# Editing an antibody against a molybdopterin synthase subunit

Target, the molybdopterin synthase sulfur carrier subunit from Verrucomicrobiae: MTVRVLFFSLLQDVTGETEIEVNLQSDVADLGNLLEQVFQRFPDLREWESKLLLSVDCEYADRETPLSDGCEIALMPPVQGG

Starting antibody Fv: VH: EVQLVESGGGLVQPGGSLRLSCAASGFTISEADMTWVRQAPGKGLEWVSVILKDGTTYYADSVKGRFTISRHNSKNTLFLQMNSLRAEDTAVYYCARVGMLGVLDVWGQGTTVTVSS VL: DIQMTQSPSSLSASVGDRVTITCRASQSIGENLNWYQQKPGKAPKLLIFAAGFRKTGAPSRFSGSGSGTDFTLTISSLQPEDFATYYCQQSDPGLRATFGQGTKLEIK

Computed backbone of the complex, before any changes:
């Protein structure tokens, strides 16, 4: 399956990308599995893992959220005072 | 499939009351922020009200004190109780789900309210 | 309160034209701007979110840009099915939608 991964705000600076396309070959296609592939590609993101806000198709989500072909995943930095 | 279906619109006299319903399917309404948006004939979109997951409500100034947003979680249904209706409340009323960053990602097809003598 | 002003209020264009619609916020809203398409008799449909991200399923000819107060929706090559009214919307901390007045697009 193929999914879109969107990088918000300062995460664009960390990755150098606004969005990427990711192919998932796993029998288990959840957000956690996707995040591991993303962190392998962008190691500097891994330090953010516990603080990221995540969405699937514009709905806030967590690592157990199942993914579908063609869905969009947003990675957002934590809410902060500045 | 995620879907919203409104009902309860109709013709009502000024000063009257009406209750709109919005049945949700494909998701759990208590786990989402939900909103009402209206559109007067030939006019643009106007936000009316929102109910948050935690039950907090907000209203546009034009309807505050007259309209009440609520939900019945076991029925998976959003409501808008409209009291003291005025001619300017005439509109198509949409319910919508509030997604991340305030996007309105799912809309119903609308129900028409006409306030006329 | 934040006011959203769209320009133009209406326009006519031919199939294949490049079309640009603008939205201006009365104060800075960062990238918290969404675009909706509404066809006659239908509910609005999310097209672009967070200024520049195209909703999955929206045609690739649609793009959004901008930050702060000035935002643009562009249709790179107009198609007959793009006849609609387009609305921008800002989310006051994501909860209170504020819409522009709309831009009606007519196809010659």
């Amino acid at each position: 399956m193929t999914v879109r991964v969107l990088f918000f705000s300062l995460l664009q600076d960390v990755t150098g990308e606004t969005e990427i396309e990711v192919n998932l070959q796993s029998d288990v296609a959840d957000l956690g599995n996707l995040l591991e592939q993303v962190f392998q590609r962008f190691p500097d993101l891994r330090e953010w893992e516990s603080k990221l806000l995540l969405s699937v198709d514009c709905e806030y989500a967590d690592r157990e959220t199942p993914l579908s072909d063609g869905c969009e995943i947003a990675l957002m930095p934590p809410v902060q005072g500045g | 499939e995620v879907q919203l279906v409104e009902s309860g619109g109709g013709l009502v006299q000024p000063g009257g009351s009406l209750r709109l319903s919005c049945a949700a399917s494909g998701f759990t309404i208590s786990e989402a922020d939900m909103t009402w948006v209206r559109q007067a004939p030939g006019k643009g979109l106007e936000w009316v009200s929102v109910i948050l997951k935690d039950g907090t409500t907000y209203y546009a100034d034009s309807v505050k004190g007259r309209f009440t947003i609520s939900r019945h979680n076991s029925k998976n249904t959003l409501f808008l109780q409209m009291n003291s209706l005025r001619a300017e409340d005439t509109a198509v009323y949409y319910c919508a789900r509030v997604g991340m960053l305030g996007v309105l990602d799912v809309w119903g097809q609308g129900t028409t309210v006409t306030v006329s003598s | 309160d934040i006011q959203m002003t769209q320009s133009p209020s209406s326009l006519s264009a031919s199939v294949g034209d490049r079309v640009t619609i603008t939205c201006r916020a009365s104060q800075s809203i960062g990238e918290n701007l969404n675009w909706y398409q509404q066809k006659p008799g239908k509910a609005p449909k999310l097209l672009i979110f967070a200024a520049g991200f195209r909703k999955t399923g929206a045609p690739s000819r649609f793009s959004g840009s901008g930050s702060g107060t000035d935002f643009t929706l562009t249709i790179s090559s107009l198609q007959p099915e793009d006849f609609a009214t387009y609305y921008c919307q800002q989310s006051d901390p994501g909860l209170r939608a504020t819409f522009g007045q709309g831009t009606k697009l007519e196809i010659k």

Antibody residues carry H: for the heavy chain or L: for the light chain, and unprefixed residues belong to the target. Numbering is sequential along each chain.

The site combines nonpolar residues, including Leu6, Phe8, Cys58 and Met76, with charged Arg4, Glu59 and Glu72. The starting antibody meets it mainly through the CDR-H3 and CDR-L2 loops. All structures and binding effects here are computed and would need confirming by experiment.

## Step 1

What happens on changing the framework residue L:Phe49 to Leu?

Prediction: The design ranks far worse. The original ring lies against Leu6, Phe8, Cys58 and Glu72, and with leucine no reliable complex emerges. Hydrophobic character alone seems insufficient here.

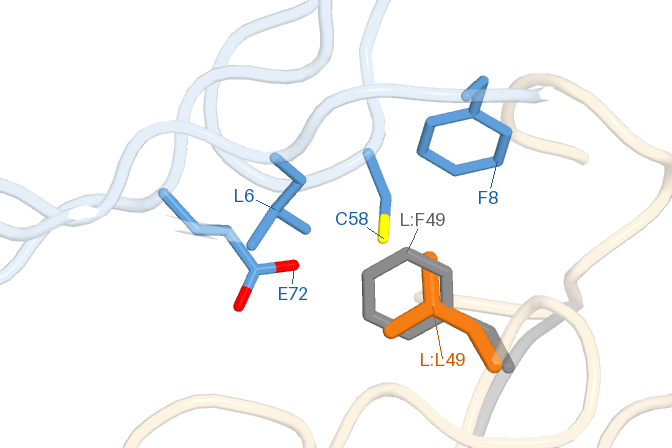
L:Phe49 to Leu, old side chain gray and new orange, with target Leu6, Phe8, Cys58 and Glu72 in blue. Dashes in these pictures mark polar contacts in a single prediction; the text follows the consensus of the predictions, so the two can differ.

## Step 2

How does the charge reversal L:Glu31 to Lys, in CDR-L1, fare?

Prediction: Predicted binding is much weaker, and the antibody's placement becomes uncertain. The glutamate has no stable target contact, so direct contacts do not explain the loss.

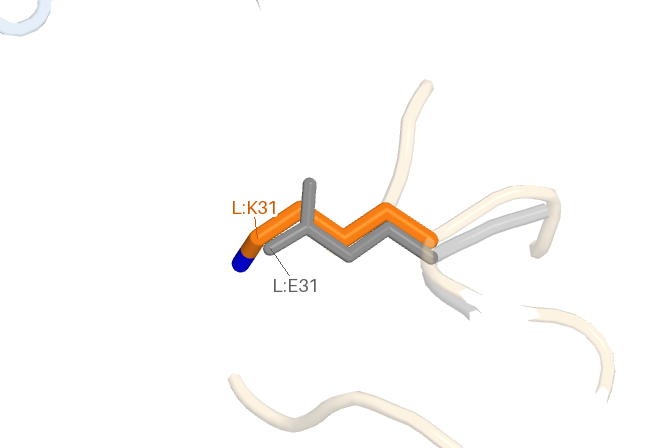
L:Glu31 to Lys, with no target residue close enough to draw.

## Step 3

What follows from changing H:Gly99 to Asp in CDR-H3?

Prediction: The variant is predicted to bind far more weakly. Glycine only grazes Cys58, and aspartate leaves no dependable pose. It may crowd the loop or be repelled by nearby Asp57 and Glu59.

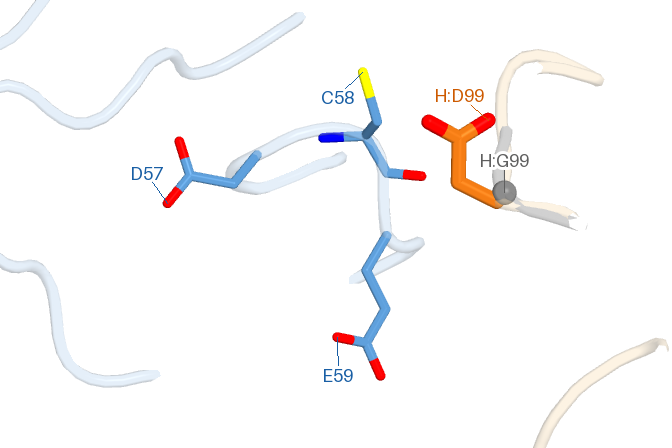
H:Gly99 to Asp beside target Asp57, Cys58 and Glu59.

## Step 4

What if H:Arg97 to Tyr in CDR-H3 accompanies L:Phe53 to His in CDR-L2?

Prediction: The pair ranks far worse and cannot be placed reliably. Tyrosine cannot reproduce the arginine's salt bridge to Glu59, and histidine is more polar than the ring covering Leu6, Phe8 and Thr18. Either edit could be responsible.

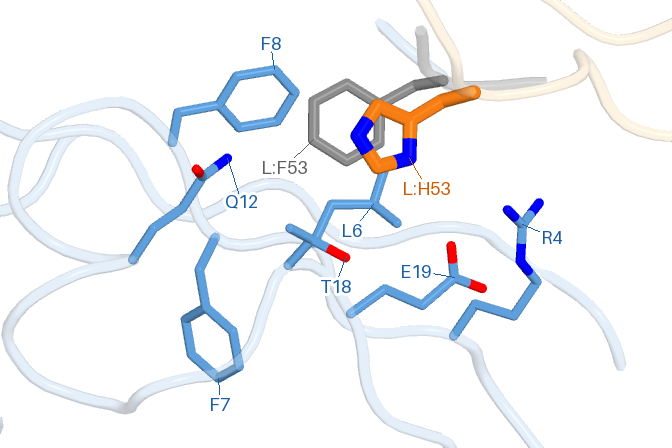
L:Phe53 to His among target residues including Leu6, Phe8 and Thr18.

## Step 5

What does L:Gly94 to Asp do in CDR-L3?

Prediction: The antibody is predicted to bind more tightly, and the edit is carried forward. Neither residue contacts the target consistently. Elsewhere, H:Arg97 now rests against its salt-bridge partner Glu59, while H:Asp105 sits near that same negative charge. These mixed, indirect changes do not clearly explain the gain.

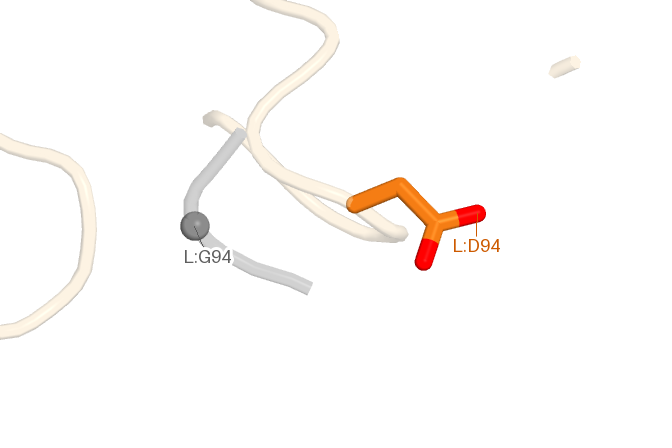
L:Gly94 to Asp, with no target residue near enough to show.

## Step 6

How do L:Glu31 to Lys and the CDR-L2 edit L:Ala51 to Glu fare together?

Prediction: They rank far worse than the best design so far. The bound arrangement becomes uncertain, and since neither original residue steadily touches the target, the contacts offer no reason.

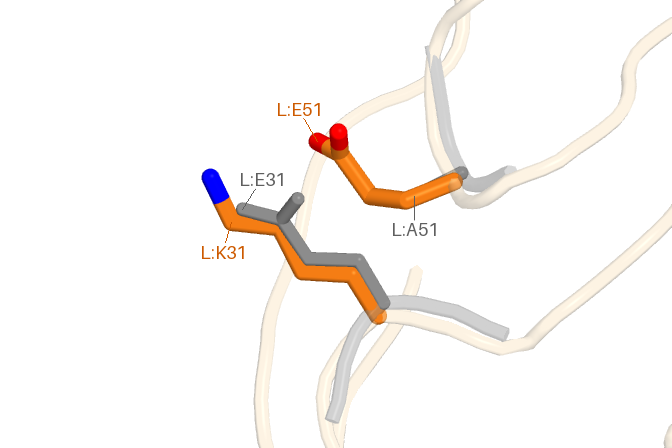
L:Glu31 to Lys and L:Ala51 to Glu, with no target residue in drawing range.

## Step 7

What comes of pairing H:Gly99 to Ser with L:Phe49 to Tyr?

Prediction: Predicted binding is much weaker, with no trustworthy pose. The glycine skims Cys58 and Glu59, while the phenylalanine sits among Leu6, Phe8, Cys58 and Glu72. Both edits add a hydroxyl, and either position may lack room for it.

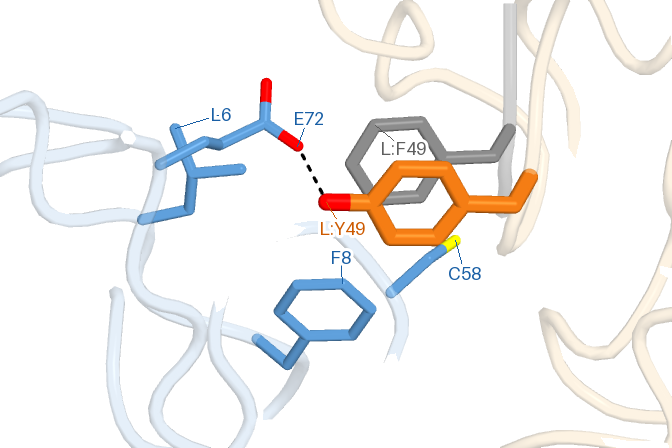
L:Phe49 to Tyr with target Leu6, Phe8, Cys58 and Glu72.

## Step 8

Within CDR-L2, what is the effect of L:Phe53 to Tyr plus L:Thr56 to Ser?

Prediction: This design ranks worse. Tyrosine stays against Leu6 and Phe8 and forms hydrogen bonds to Gln12 and the Phe7 backbone, but loses Thr18. Serine preserves the hydrogen bonds to Arg4 and Glu72, while neighbouring L:Lys55 loses its packing against Glu72. The new bonds may not repay the lost packing and the cost of shedding water, though the two edits cannot be separated.

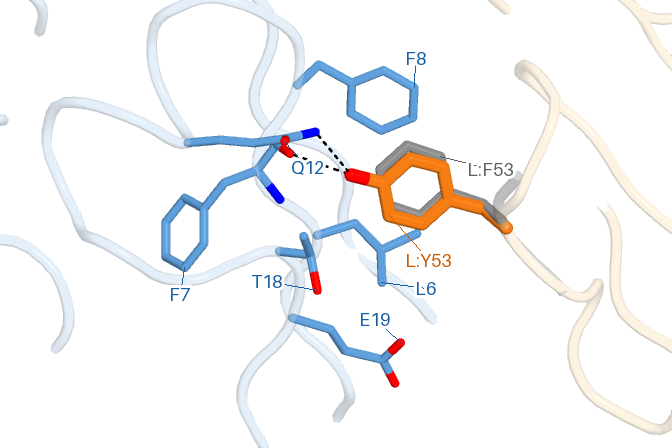
L:Phe53 to Tyr near target Leu6, Phe7, Phe8, Gln12 and Thr18.

## Step 9

What if H:Met100 to Tyr in CDR-H3 joins L:Lys55 to Met in CDR-L2?

Prediction: The variant is predicted to bind far more weakly, and its placement is unresolved. The flexible H:Met100 fits against Phe8, Ser55, Cys58, Tyr60, Ala74 and Met76, where a rigid ring may not. Replacing the lysine also removes the charge needed for its salt bridge to Glu72.

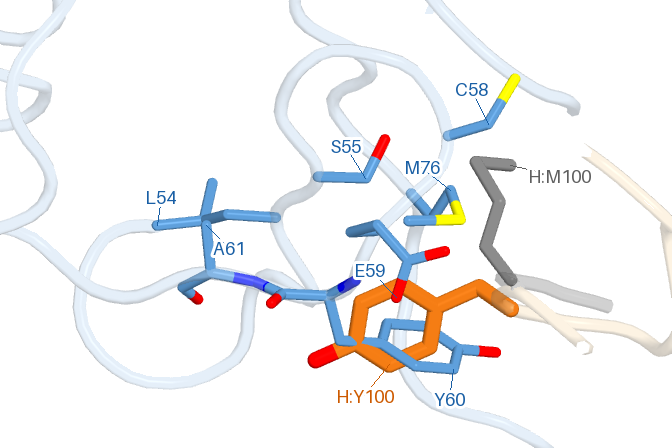
H:Met100 to Tyr among target residues including Ser55, Cys58, Tyr60 and Met76.

## Step 10

How does H:Met100 to Tyr fare alongside L:Phe53 to Ser?

Prediction: It ranks far worse, without a reliable complex. Serine is probably too small to cover Leu6 and Phe8. H:Tyr100 is suspect after two losses, but neither isolates it.

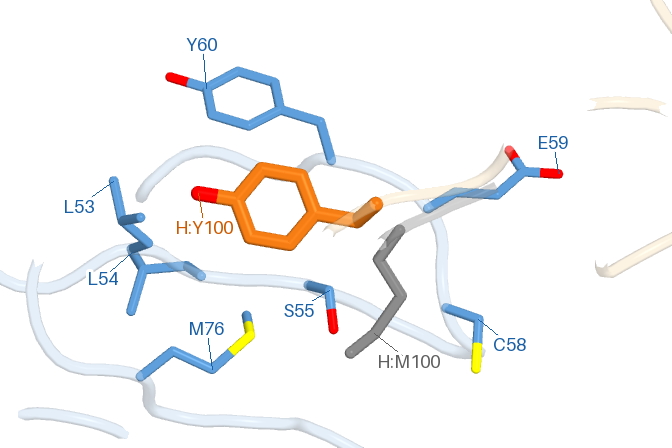
H:Met100 to Tyr near target Leu54, Ser55, Cys58, Tyr60 and Met76.

## Step 11

With L:Asp94 in place, what does L:Glu31 to Lys do alone?

Prediction: Predicted binding is again much weaker. As in step 2, the pose is uncertain and the glutamate has no steady target contact whose loss would explain it.

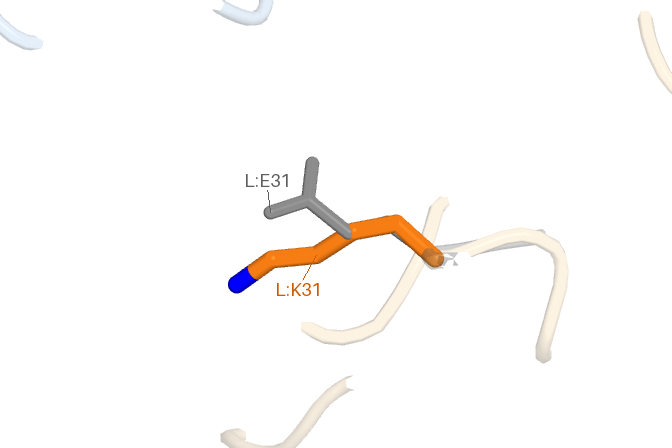
L:Glu31 to Lys, with the target too distant to draw.

## Step 12

What results from H:Asp105 to Ala in CDR-H3 together with L:Ala51 to Glu?

Prediction: The pair ranks better, and both edits enter the best design so far. The aspartate lies against Cys58 and close to Glu59, whereas alanine only brushes Cys58 and has no charge. L:Glu51 makes no stable contact, and H:Met100 loses touch with Phe8 and Ala74. Relief of repulsion from Glu59 is plausible, but neither edit is tested alone.

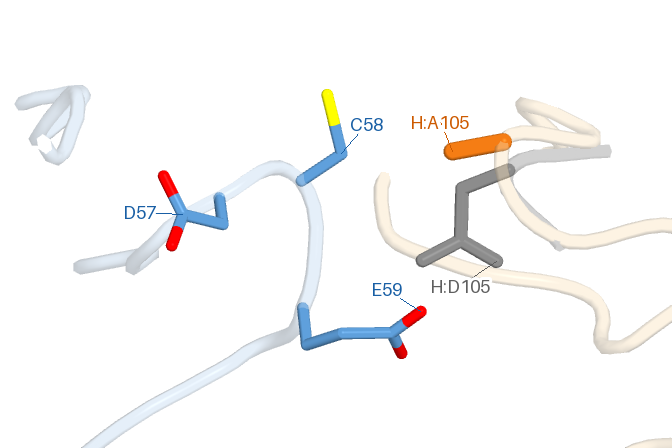
H:Asp105 to Ala beside target Asp57, Cys58 and Glu59.

## Step 13

What happens on changing L:Lys55 to Tyr?

Prediction: The antibody is predicted to bind far more weakly. Tyrosine still meets Cys58, but the salt bridge to Glu72 disappears. L:Thr56 trades its hydrogen bond to Arg4 for one to Asp57, and H:Leu101 loses a backbone hydrogen bond to Tyr60, although H:Met100 regains Ala74. This single edit suggests that the positive charge helps hold the surrounding network together.

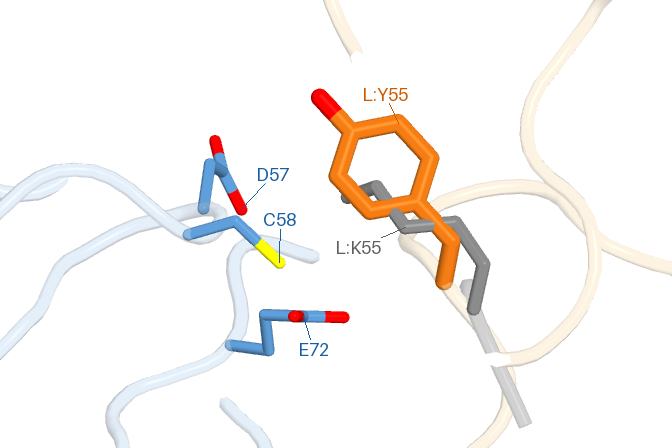
L:Lys55 to Tyr with target Asp57, Cys58 and Glu72.

## Step 14

How does the design respond to L:Phe49 to Ser with L:Phe53 to Leu?

Prediction: It ranks far worse, and no convincing pose remains. Both rings cover Leu6 and Phe8, so shrinking them together probably leaves that nonpolar patch poorly filled.

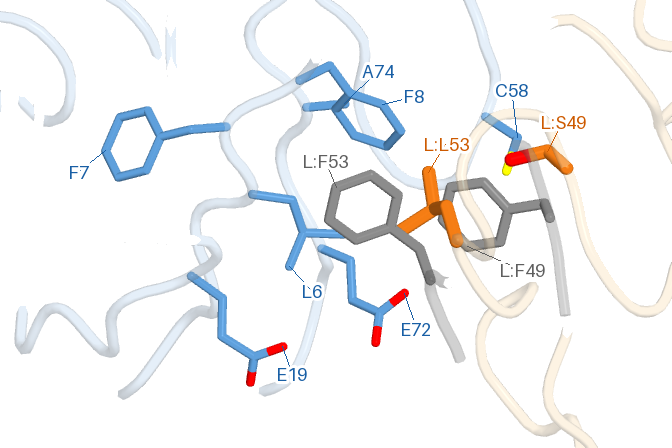
L:Phe49 to Ser and L:Phe53 to Leu near target Leu6, Phe8, Cys58 and Glu72.

## Step 15

What follows from combining L:Glu31 to Lys with L:Phe49 to His?

Prediction: Predicted binding is stronger, and both edits are kept. Histidine gives up Leu6 and Phe8, stays against Cys58 and forms a hydrogen bond to Glu72. L:Glu51 now reaches Phe8 and hydrogen-bonds to the Ser9 backbone. H:Met100 recovers Ala74, while L:Lys55 loses packing against Glu72 but retains its salt bridge.

A polar ring plausibly suits this border between nonpolar and acidic surface. L:Lys31 has no steady contact and ranks far worse alone in earlier designs, but its effect may differ here, so histidine cannot take sole credit.

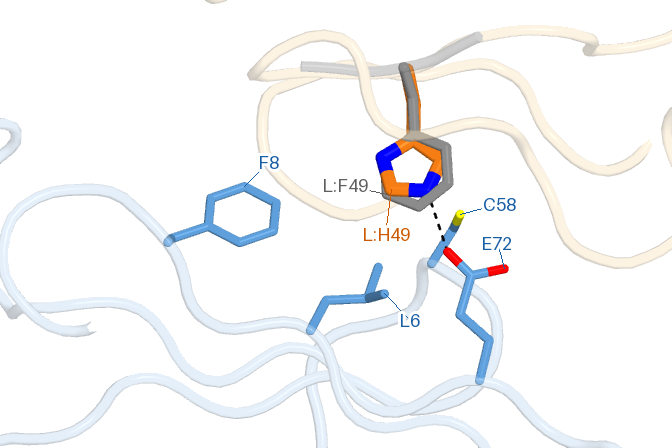
L:Phe49 to His with target Leu6, Phe8, Cys58 and Glu72.

## Step 16

What is the effect of L:His49 to Ala?

Prediction: The variant ranks far worse, so histidine stays. Alanine loses both the contact with Cys58 and the hydrogen bond to Glu72. This supports a real role for the histidine side chain, without separating its bulk from its polarity.

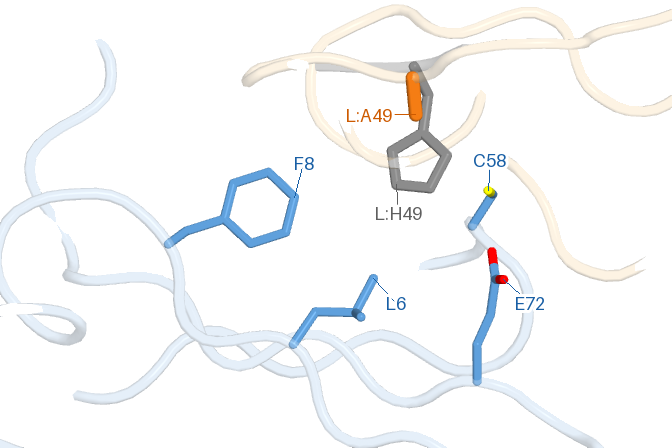
L:His49 to Ala with target Leu6, Phe8, Cys58 and Glu72.

## The final design

The best design overall comes from step 15 and ranks far better than the start. It carries H:Asp105 to Ala, L:Glu31 to Lys, L:Phe49 to His, L:Ala51 to Glu and L:Gly94 to Asp, and its interface is modelled with confidence.

Final sequence: VH: EVQLVESGGGLVQPGGSLRLSCAASGFTISEADMTWVRQAPGKGLEWVSVILKDGTTYYADSVKGRFTISRHNSKNTLFLQMNSLRAEDTAVYYCARVGMLGVLAVWGQGTTVTVSS VL: DIQMTQSPSSLSASVGDRVTITCRASQSIGKNLNWYQQKPGKAPKLLIHAEGFRKTGAPSRFSGSGSGTDFTLTISSLQPEDFATYYCQQSDPDLRATFGQGTKLEIK

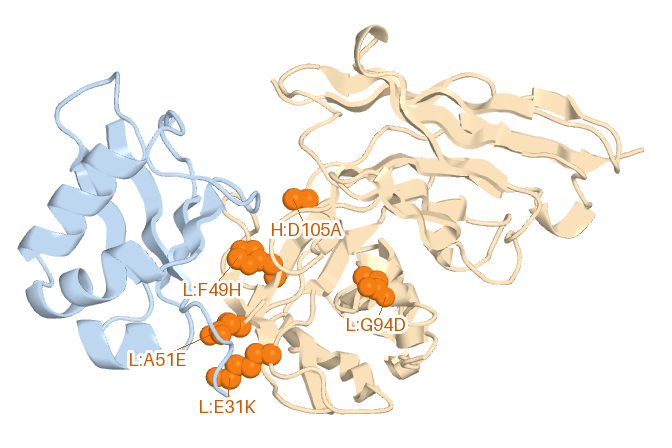
The final complex, target pale blue and antibody pale orange, with side chains that differ from the start as orange spheres.

## What this target wants

The predictions favor complementary partners for the target's acids: positive H:Arg97 at Glu59 and L:Lys55 at Glu72, with L:His49 and L:Thr56 hydrogen-bonding to Glu72. L:Thr56 and the backbone of L:Arg54 also engage Arg4.

For the nonpolar surface, they favor flexible H:Met100 across Cys58, Tyr60, Ala74 and Met76, with its backbone bonded to that of Cys58. Aromatic L:Phe53 covers Leu6 and Phe8, while L:Glu51 reaches Phe8 and Ser9. Several of these preferences, including H:Arg97, H:Met100 and L:Phe53, rest only on contacts and paired edits.

The predictions argue against aspartate at H:99 and perhaps H:105, leucine or alanine at L:49, and losing the charge at L:55. Positions without steady contacts, such as L:31 and L:94, also affect the ranking and are best reassessed as the design changes.